Client: The site on my target, a 3-hydroxyacyl-CoA dehydrogenase family protein from Lactobacillaceae, mixes greasy helical surfaces with a loop where acidic and hydrophobic residues sit side by side. How can a nanobody cover the grease while accommodating the charges?

The target sequence is: MLNTMLTPFLEDAAYLWGNDIVDAPTVDRTWMIGTGAPEGPFGIIDKVGLRTFYSIEQQRVADKPAYQPMLTKIKQMIDQQLLGIETGHGFYTYPDPAYLKPNFLS

The starting nanobody is: QVQLQESGGGLVQPGGSLRLSCAASGLTDNVVMLGWFRQAPGKEREFVAMISRRKDYTDYADSVKGRFTISRDNGKNTVYLQMDSLKPEDTAVYYCAASRLLLRGGRLFLVYTSWGQGTQVTVSS

The predicted pose of the binder on its target:
């Protein structure tokens, strides 16, 4: 379930990934270790759906040049039908995504 | 722990070139950026350039854009700074730095946590 309080941390993660600063698994690993959560930001985007995330962020960052690279990369994934869990493919492959594997956090 | 060793500094004439190297060891998985800072006599340490450890992101201070190029050795933990068209204003001690990705208060931060001992670059006629 998406709400306004969850969007800022997803947006921060997408910024780092979109500008090629950090890869998606490293961001998710950092989050999961720091919070104890069962998935990180990119796992959550796969659950919410890339179309939904794209629509929300398009409105939120329309006037922010630094966020346009992540929008472009998300759109490219959407165009390739990488929509997240609903298609079996997004940032991860489902139903056995990398963040569920035993050594993901080590 | 994380150790950073700079080399390649020296004396060079204006318009000349130098290539700095930074050998890094003991890097943890959450070190995500490597880069260069400099400190001229009587001034504060300032950002020069940085590169993502595993991706294609680079950033430069405006004062060095077009003259300096940061790069890294693939699969190795070595970062280079190619400095061309050197000016007397580039005279400084150059420090290698490593940045970690950290989570604090529900937000993600890039924090410089490790520094080398520095290498002197002097640009003088």
């Amino acid at each position: 379930m998406l709400n306004t309080m969850l969007t800022p941390f997803l947006e921060d993660a997408a910024y780092l990934w979109g500008n090629d600063i950090v890869d998606a698994p490293t961001v998710d690993r950092t989050w999961m270790i720091g919070t104890g959560a069962p998935e990180g930001p990119f796992g959550i985007i796969d659950k919410v759906g890339l179309r939904t995330f794209y629509s929300i962020e398009q409105q939120r960052v329309a006037d922010k040049p630094a966020y346009q690279p992540m929008l472009t990369k998300i759109k490219q994934m959407i165009d390739q039908q990488l929509l997240g869990i609903e298609t079996g493919h997004g940032f991860y492959t489902y139903p056995d995504p990398a963040y569920l594997k035993p050594n993901f956090l080590s | 722990q994380v150790q950073l060793q700079e080399s390649g500094g020296g004396l060079v004439q204006p318009g000349g070139s130098l290539r700095l190297s930074c050998a890094a060891s003991g890097l943890t998985d959450n070190v995500v950026m490597l880069g260069w800072f400099r400190q001229a006599p009587g001034k504060e340490r300032e950002f020069v350039a940085m590169i993502s450890r595993r991706k294609d992101y680079t950033d430069y201070a405006d004062s060095v854009k077009g003259r300096f190029t940061i790069s890294r050795d693939n699969g190795k933990n070595t970062v280079y700074l190619q400095m061309d068209s050197l000016k007397p204003e580039d005279t400084a001690v150059y420090y290698c730095a490593a940045s970690r990705l950290l989570l604090r208060g529900g937000r993600l931060f890039l924090v410089y946590t490790s520094w080398g001992q520095g290498t002197q670059v002097t640009v003088s006629s």

Consultant: Take each candidate against the current lead, the best design so far. All structures and binding effects here come from computation, with nothing measured. Mutations are always in the nanobody, and numbering runs sequentially along each chain, without an antibody scheme.

Client: Val31 in CDR1 has no steady contact, and Gly106 in CDR3 grazes target Phe9 and Trp31. Does V31I with G106R improve or worsen binding?

Consultant: Neither; the prediction is neutral, so the starting design stays. Ile31 finds no partner and Arg106 only grazes the same rings, apparently adding little.

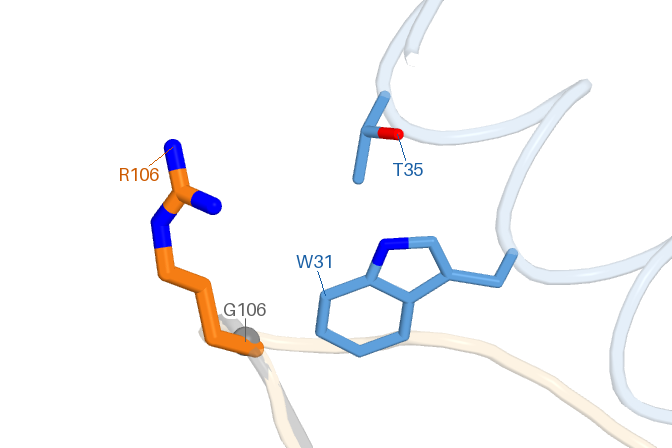
G106R near target Trp31 and Thr35, with the old side chain gray, the new one orange and target residues blue. Throughout, dashed lines are the polar contacts of just the one model drawn; the text goes by what most predictions agree on, which may be fewer bonds.

Client: Ser52 in CDR2 rests against target Ile21. Which binds more tightly, S52N or the current lead?

Consultant: The lead, by a wide predicted margin. The variant has no reliable placement on the target. There may be too little room beside Ile21 for an amide.

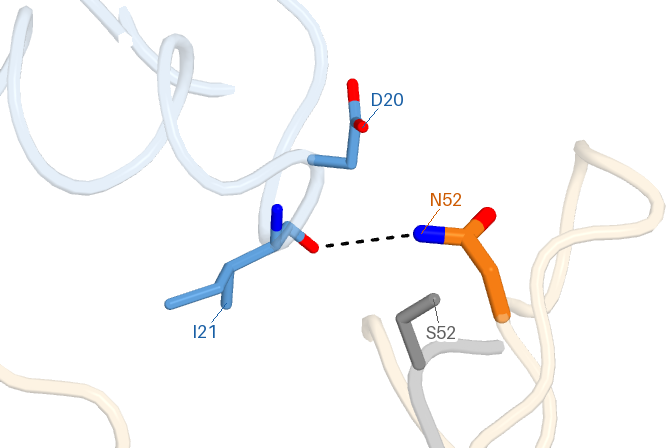
S52N with target Asp20 and Ile21.

Client: Tyr57 in CDR2 lies against target Asn19 and Ile21. Does Y57F tighten or loosen the complex?

Consultant: Neither; the modelled complex is about as tight. Phe57 keeps Ile21 and loses Asn19, suggesting the hydroxyl is dispensable here.

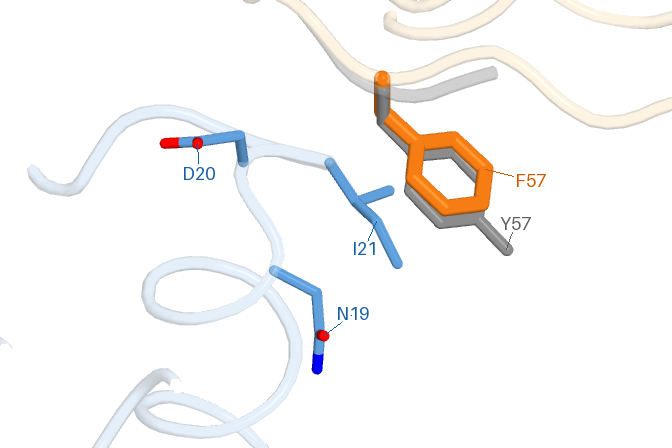
Y57F with target Asn19, Asp20 and Ile21.

Client: Lys55 in CDR2 meets target Asp20 and Asp23, while Leu108 in CDR3 covers target Ala13 and Leu16. Your verdict on K55W with L108R?

Consultant: Strongly unfavourable; predicted binding drops, with no convincing pose. Removing a positive charge beside acids could hurt, as could putting one on a greasy helix face.

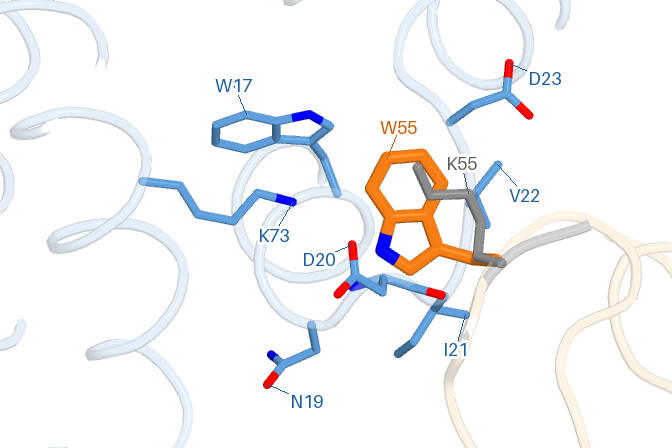
K55W, laid onto the earlier design's pose, near target Asp20, Ile21 and Asp23.

Client: The nanobody's Asp29 in CDR1 forms a salt bridge with target Arg29, and Asp56 in CDR2 brushes target Asp20. Is D29K with D56S better, worse or equivalent?

Consultant: A better predicted binder, and the new lead. Despite the like charge, Lys29 lies against target Arg29 and Ser106 and hydrogen-bonds to the backbone of target Asn103 and Ser106. Ser56 hydrogen-bonds to Asp20, plausibly relieving repulsion between acids. Ser52, Arg54 and Tyr57 gain hydrogen bonds too, while Met33 slips from target Ile21. Either mutation could be responsible.

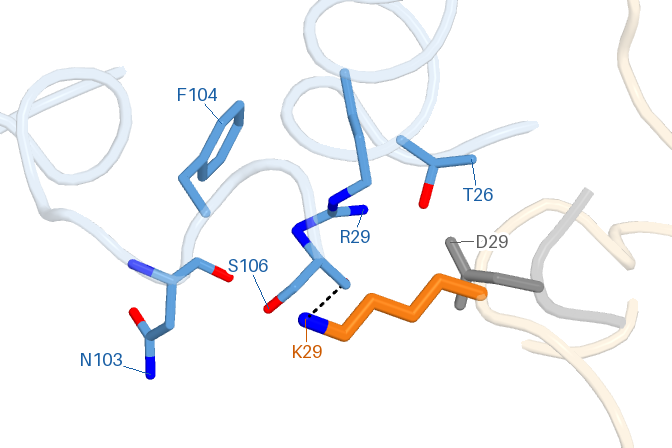
D29K with target Arg29, Asn103 and Ser106.

Client: Tyr57 now touches target Asp20 and Ile21, pairing backbones with Asp20. Arg107 in CDR3 forms a salt bridge with target Asp12. What do Y57Q and R107L together do to binding?

Consultant: They worsen it greatly in the prediction, leaving no dependable pose. An aromatic ring and a charge pair disappear at once, and either loss might matter.

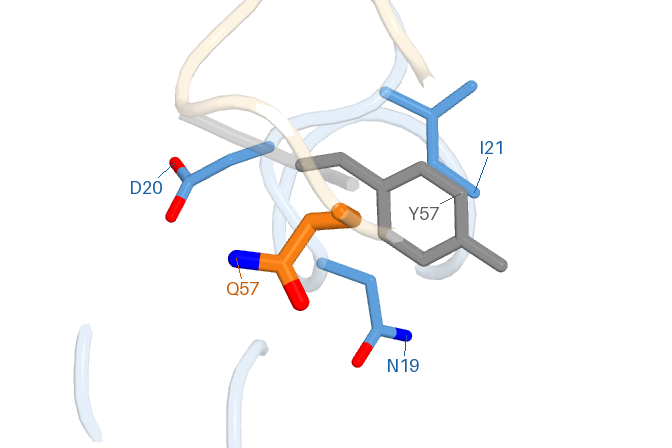
Y57Q with target Asn19, Asp20 and Ile21.

Client: Ser52 now hydrogen-bonds to target Ile21's backbone, Arg107 pairs with target Asp12, and Leu108 covers target Ala13 and Leu16. How does the S52Y, R107P, L108M variant compare?

Consultant: The lead is predicted to bind far more tightly, and the variant finds no settled position. Tyrosine probably crowds Ile21, while proline removes the charge and constrains CDR3; their shares are unknown.

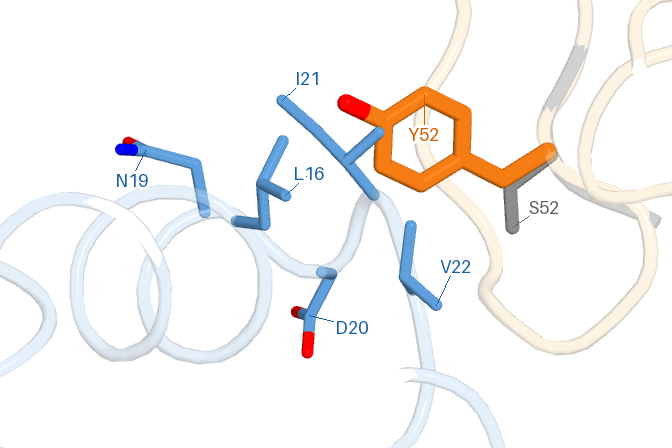
S52Y, laid onto the earlier design's pose, near target Asp20, Ile21 and Val22.

Client: Asn30 in CDR1 skims target Thr26 and Thr30, Tyr57 holds target Asp20 and Ile21, and Leu102 in CDR3 skims Thr30. Do N30Y, Y57F and L102N tighten the complex or loosen it?

Consultant: They loosen the modelled complex. Tyr30 reaches target Arg29, Ile33 and the Leu105 backbone, Phe57 keeps the backbone pairing, and Asn102 still skims Thr30. However, Ser52 loses its hydrogen bond and Leu101 leaves target Thr26. Since Y57F alone looked neutral earlier, I suspect the other mutations.

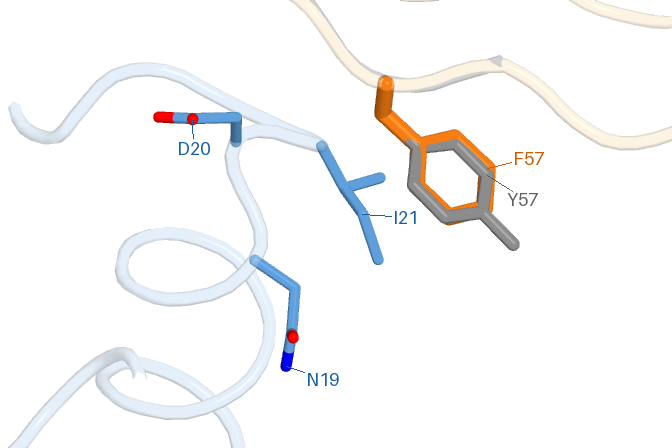
Y57F in this candidate, with target Asn19, Asp20 and Ile21.

Client: Val32 in CDR1 sits against target Val22, and Ser56 hydrogen-bonds to target Asp20. How would you judge V32Y with S56R?

Consultant: Very unfavourable; predicted binding falls and the placement becomes uncertain. A ring may be too large against Val22, though the arginine's part is unresolved.

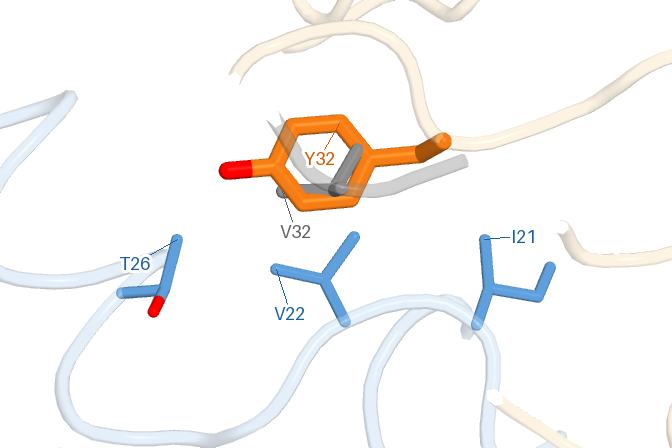
V32Y with target Ile21, Val22 and Thr26.

Client: Met33 in CDR1 grazes target Ile21, Ser52 bonds to its backbone, and Leu102 grazes target Thr30. Evaluate M33I, S52K and L102Q together.

Consultant: A much worse predicted binder, without a credible pose. Another large residue at 52 fits the crowding idea, although this candidate doesn't isolate it.

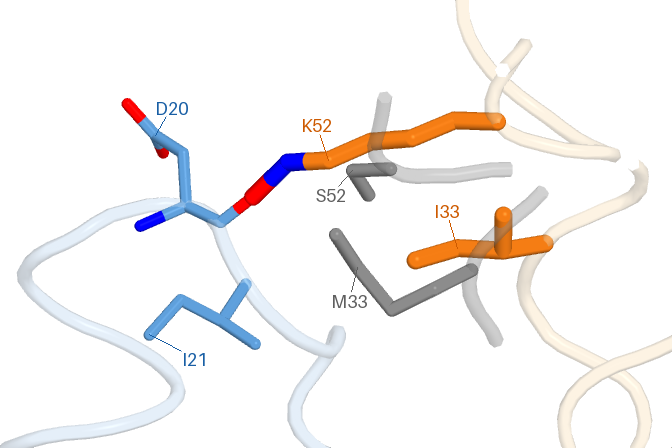
S52K and M33I with target Asp20 and Ile21.

Client: Does S56K, replacing the serine bonded to target Asp20, help or harm binding?

Consultant: Neither; it looks neutral in the prediction, and the lead stays. Lys56 only brushes Asp20, and Ser52 loses its hydrogen bond. Perhaps the favourable charge compensates, or those bonds contribute little.

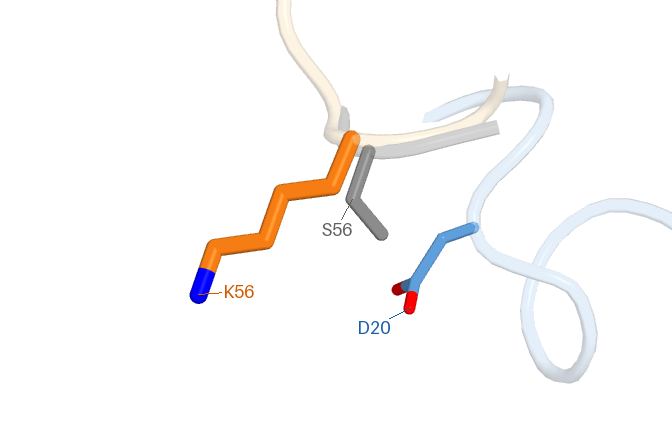
S56K with target Asp20.

Client: Lys29 touches target Arg29 and bonds to the backbone of target Asn103 and Ser106; Ser52 bonds to target Ile21. Which binds more tightly, K29F with S52T or the lead?

Consultant: The lead does, as modelled. Phe29 lies on target Arg29, Thr30 and Ile33 without those backbone bonds. Thr52 touches Ile21 with no hydrogen bond, and Tyr57 loses its backbone pairing. The added greasy contact seemingly cannot repay the polar losses.

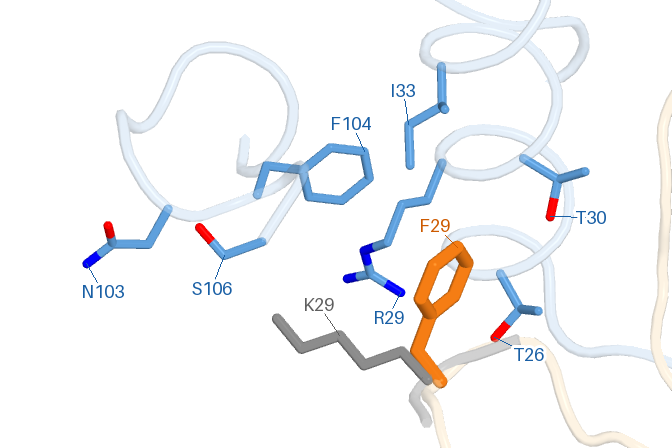
K29F with target Arg29, Thr30, Ile33 and Ser106.

Client: The nanobody's Leu103 in CDR3 rests on target Trp31 and Gly34. What does L103V do to the complex?

Consultant: It tightens the modelled complex and becomes the lead. Val103 sits on target Thr30 and Trp31, Met33 regains target Ile21, and Arg107 settles against target Pro8 and Asp12. The shorter side chain may let CDR3 seat better, even though Ser52 and Lys29 each lose a hydrogen bond and Lys29 no longer leans on Arg29.

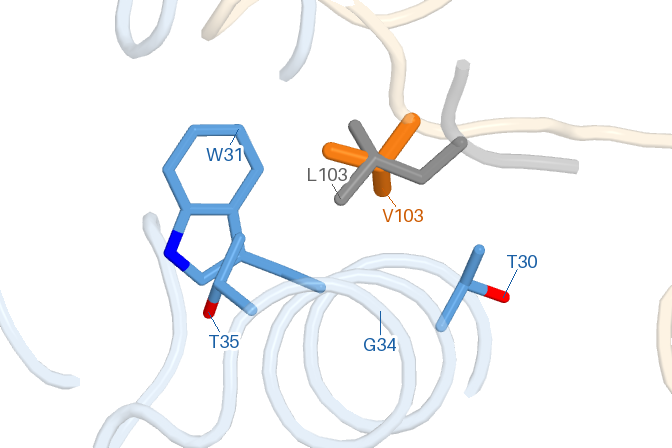
L103V with target Thr30, Trp31 and Gly34.

Client: Arg54 in CDR2 now only skims target Asp23 and Thr26, while Leu102 and Phe109 in CDR3 lack steady contacts. Your verdict on R54I, L102Q and F109L?

Consultant: Favourable; predicted binding rises, and all three carry forward. Ile54 rests against Asp23, Gln102 brushes target Thr30, and Leu109 has no steady partner. Ser52 regains its hydrogen bond and Tyr57 reaches target Asn19. CDR2 may fit more snugly, but no single mutation can take the credit.

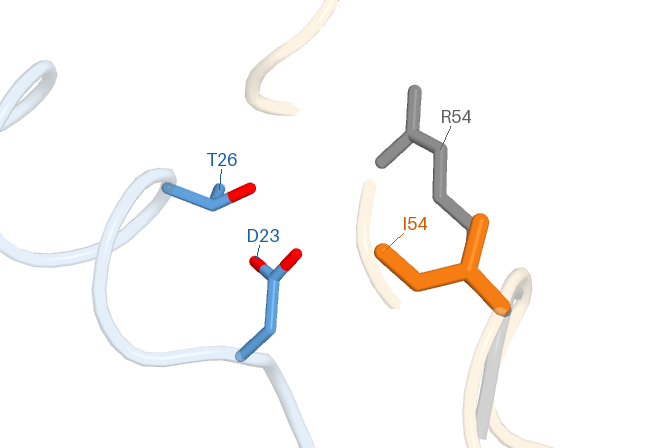
R54I with target Asp23 and Thr26.

Client: Met33 touches target Ile21, whereas Val31 and CDR3's Ser99 have no steady partners. How do you rate V31T, M33G and S99L together?

Consultant: Equivalent in predicted binding, so the lead stays. None of the new residues holds the target. Ser52's packing and the hydrogen bonds from Ser56 and Tyr57 go, but Lys55 gains a salt bridge with target Asp20, which may compensate.

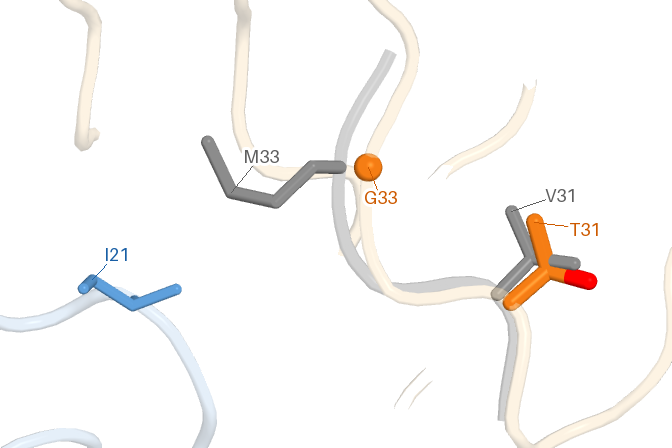
M33G and V31T with target Ile21.

Client: With Val31 free of contacts and Ser52 bonded to target Ile21's backbone, does V31T with S52A improve or worsen binding?

Consultant: It worsens predicted binding, although Asn30 gains a hydrogen bond to target Thr30. Thr31 stays free, and Ala52 touches Ile21 without a hydroxyl to offer. That is the likelier cause, though other candidates lose the same bond without penalty.

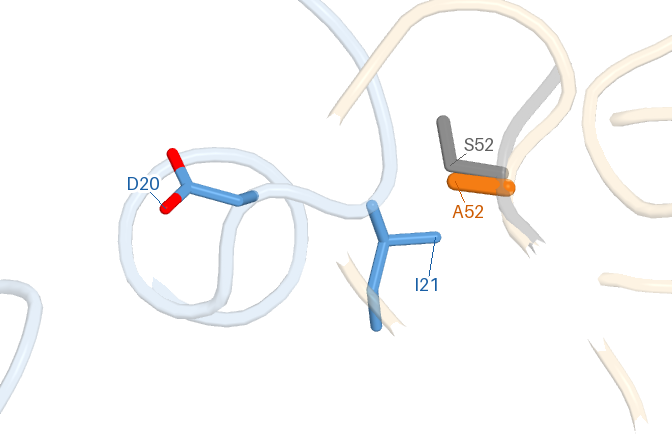
S52A with target Asp20 and Ile21.

Client: Val31 and Ser99 both stay clear of the target. How does V31T with S99L compare with the lead?

Consultant: They look equivalent in the prediction, and the lead stands. Neither new residue makes steady contact, and Lys29 merely stops resting on target Ser106. This strengthens the case against S52A in the previous candidate.

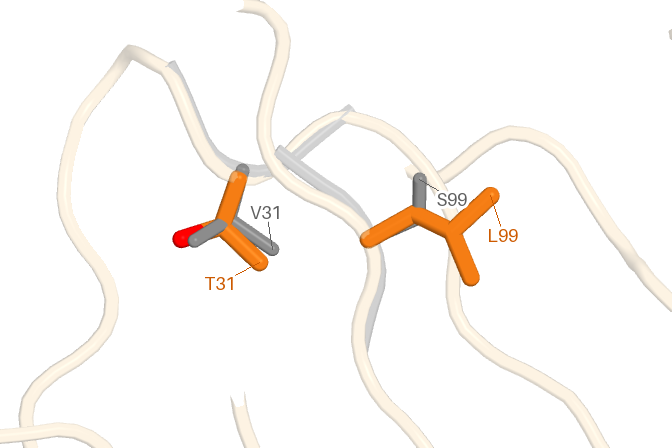
V31T and S99L, with no target residue close enough to draw.

Client: Gly106 grazes target Phe9 and Trp31, and Leu110 in CDR3 covers target Leu16. Does G106E with L110K tighten or loosen things?

Consultant: It loosens the modelled complex severely, leaving no trustworthy pose. Position 106 tolerated arginine, so I suspect lysine against the greasy Leu16, although glutamate could also be unwelcome.

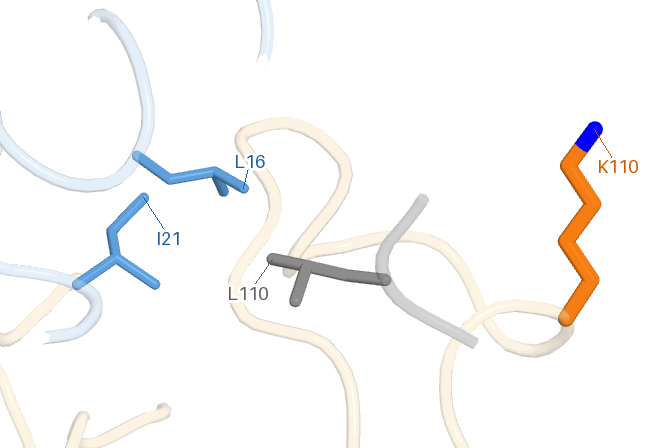
L110K, laid onto the earlier design's pose, with target Leu16 and Ile21.

Client: Val32 sits against target Val22. What is your verdict on V32L?

Consultant: Unfavourable; predicted binding goes down. Leu32 still touches Val22, but Ser52 loses its hold on target Ile21, and Lys29 stops resting on target Ser106. The extra bulk probably nudges neighbouring residues away.

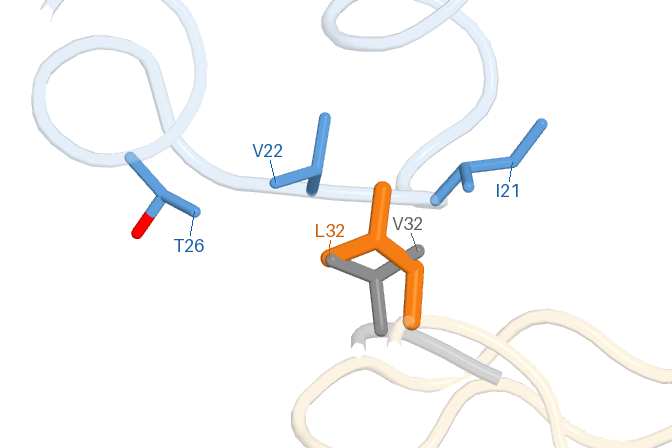
V32L with target Ile21, Val22 and Thr26.

Client: Which design is best overall?

Consultant: The one carrying D29K, R54I, D56S, L102Q, L103V and F109L. It is predicted to bind far better than the start, with moderate confidence in the interface.

Its sequence is: QVQLQESGGGLVQPGGSLRLSCAASGLTKNVVMLGWFRQAPGKEREFVAMISRIKSYTDYADSVKGRFTISRDNGKNTVYLQMDSLKPEDTAVYYCAASRLQVRGGRLLLVYTSWGQGTQVTVSS

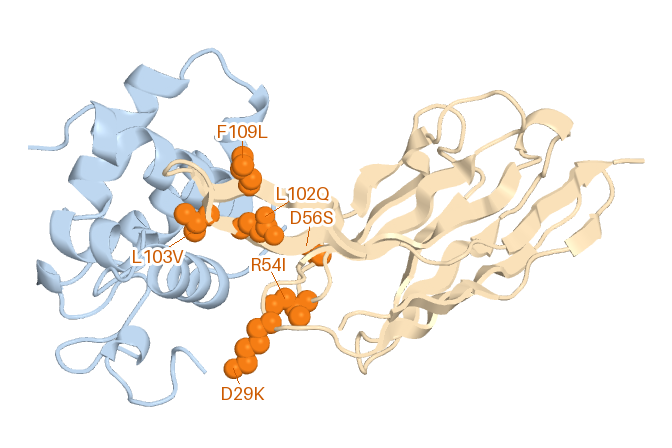
The whole final complex, target pale blue and nanobody pale orange, with side chains that differ from the start as orange spheres.

Client: So what does this target want from a binder?

Consultant: At the target's Asp20 to Asp23 loop, the predictions favour a close fit: serine at nanobody position 52 against Ile21, valine at 32 against Val22, and an aromatic ring at 57. Beside the acids, the best design has Lys55, Ile54 and serine at 56, where lysine also serves. Its Lys29 reaches the target backbone at Ser106.

On the helices, the predictions favour compact hydrophobic side chains from CDR3: valine over leucine at 103 against target Thr30 and Trp31, with Leu101, Leu108 and Leu110 retained and Arg107 paired with target Asp12. Positions 31 and 99 look tolerant. Avoid extra bulk at 32 or 52 and, on evidence from combined mutations only, charges at 108 or 110 and the loss of Lys55 or Arg107.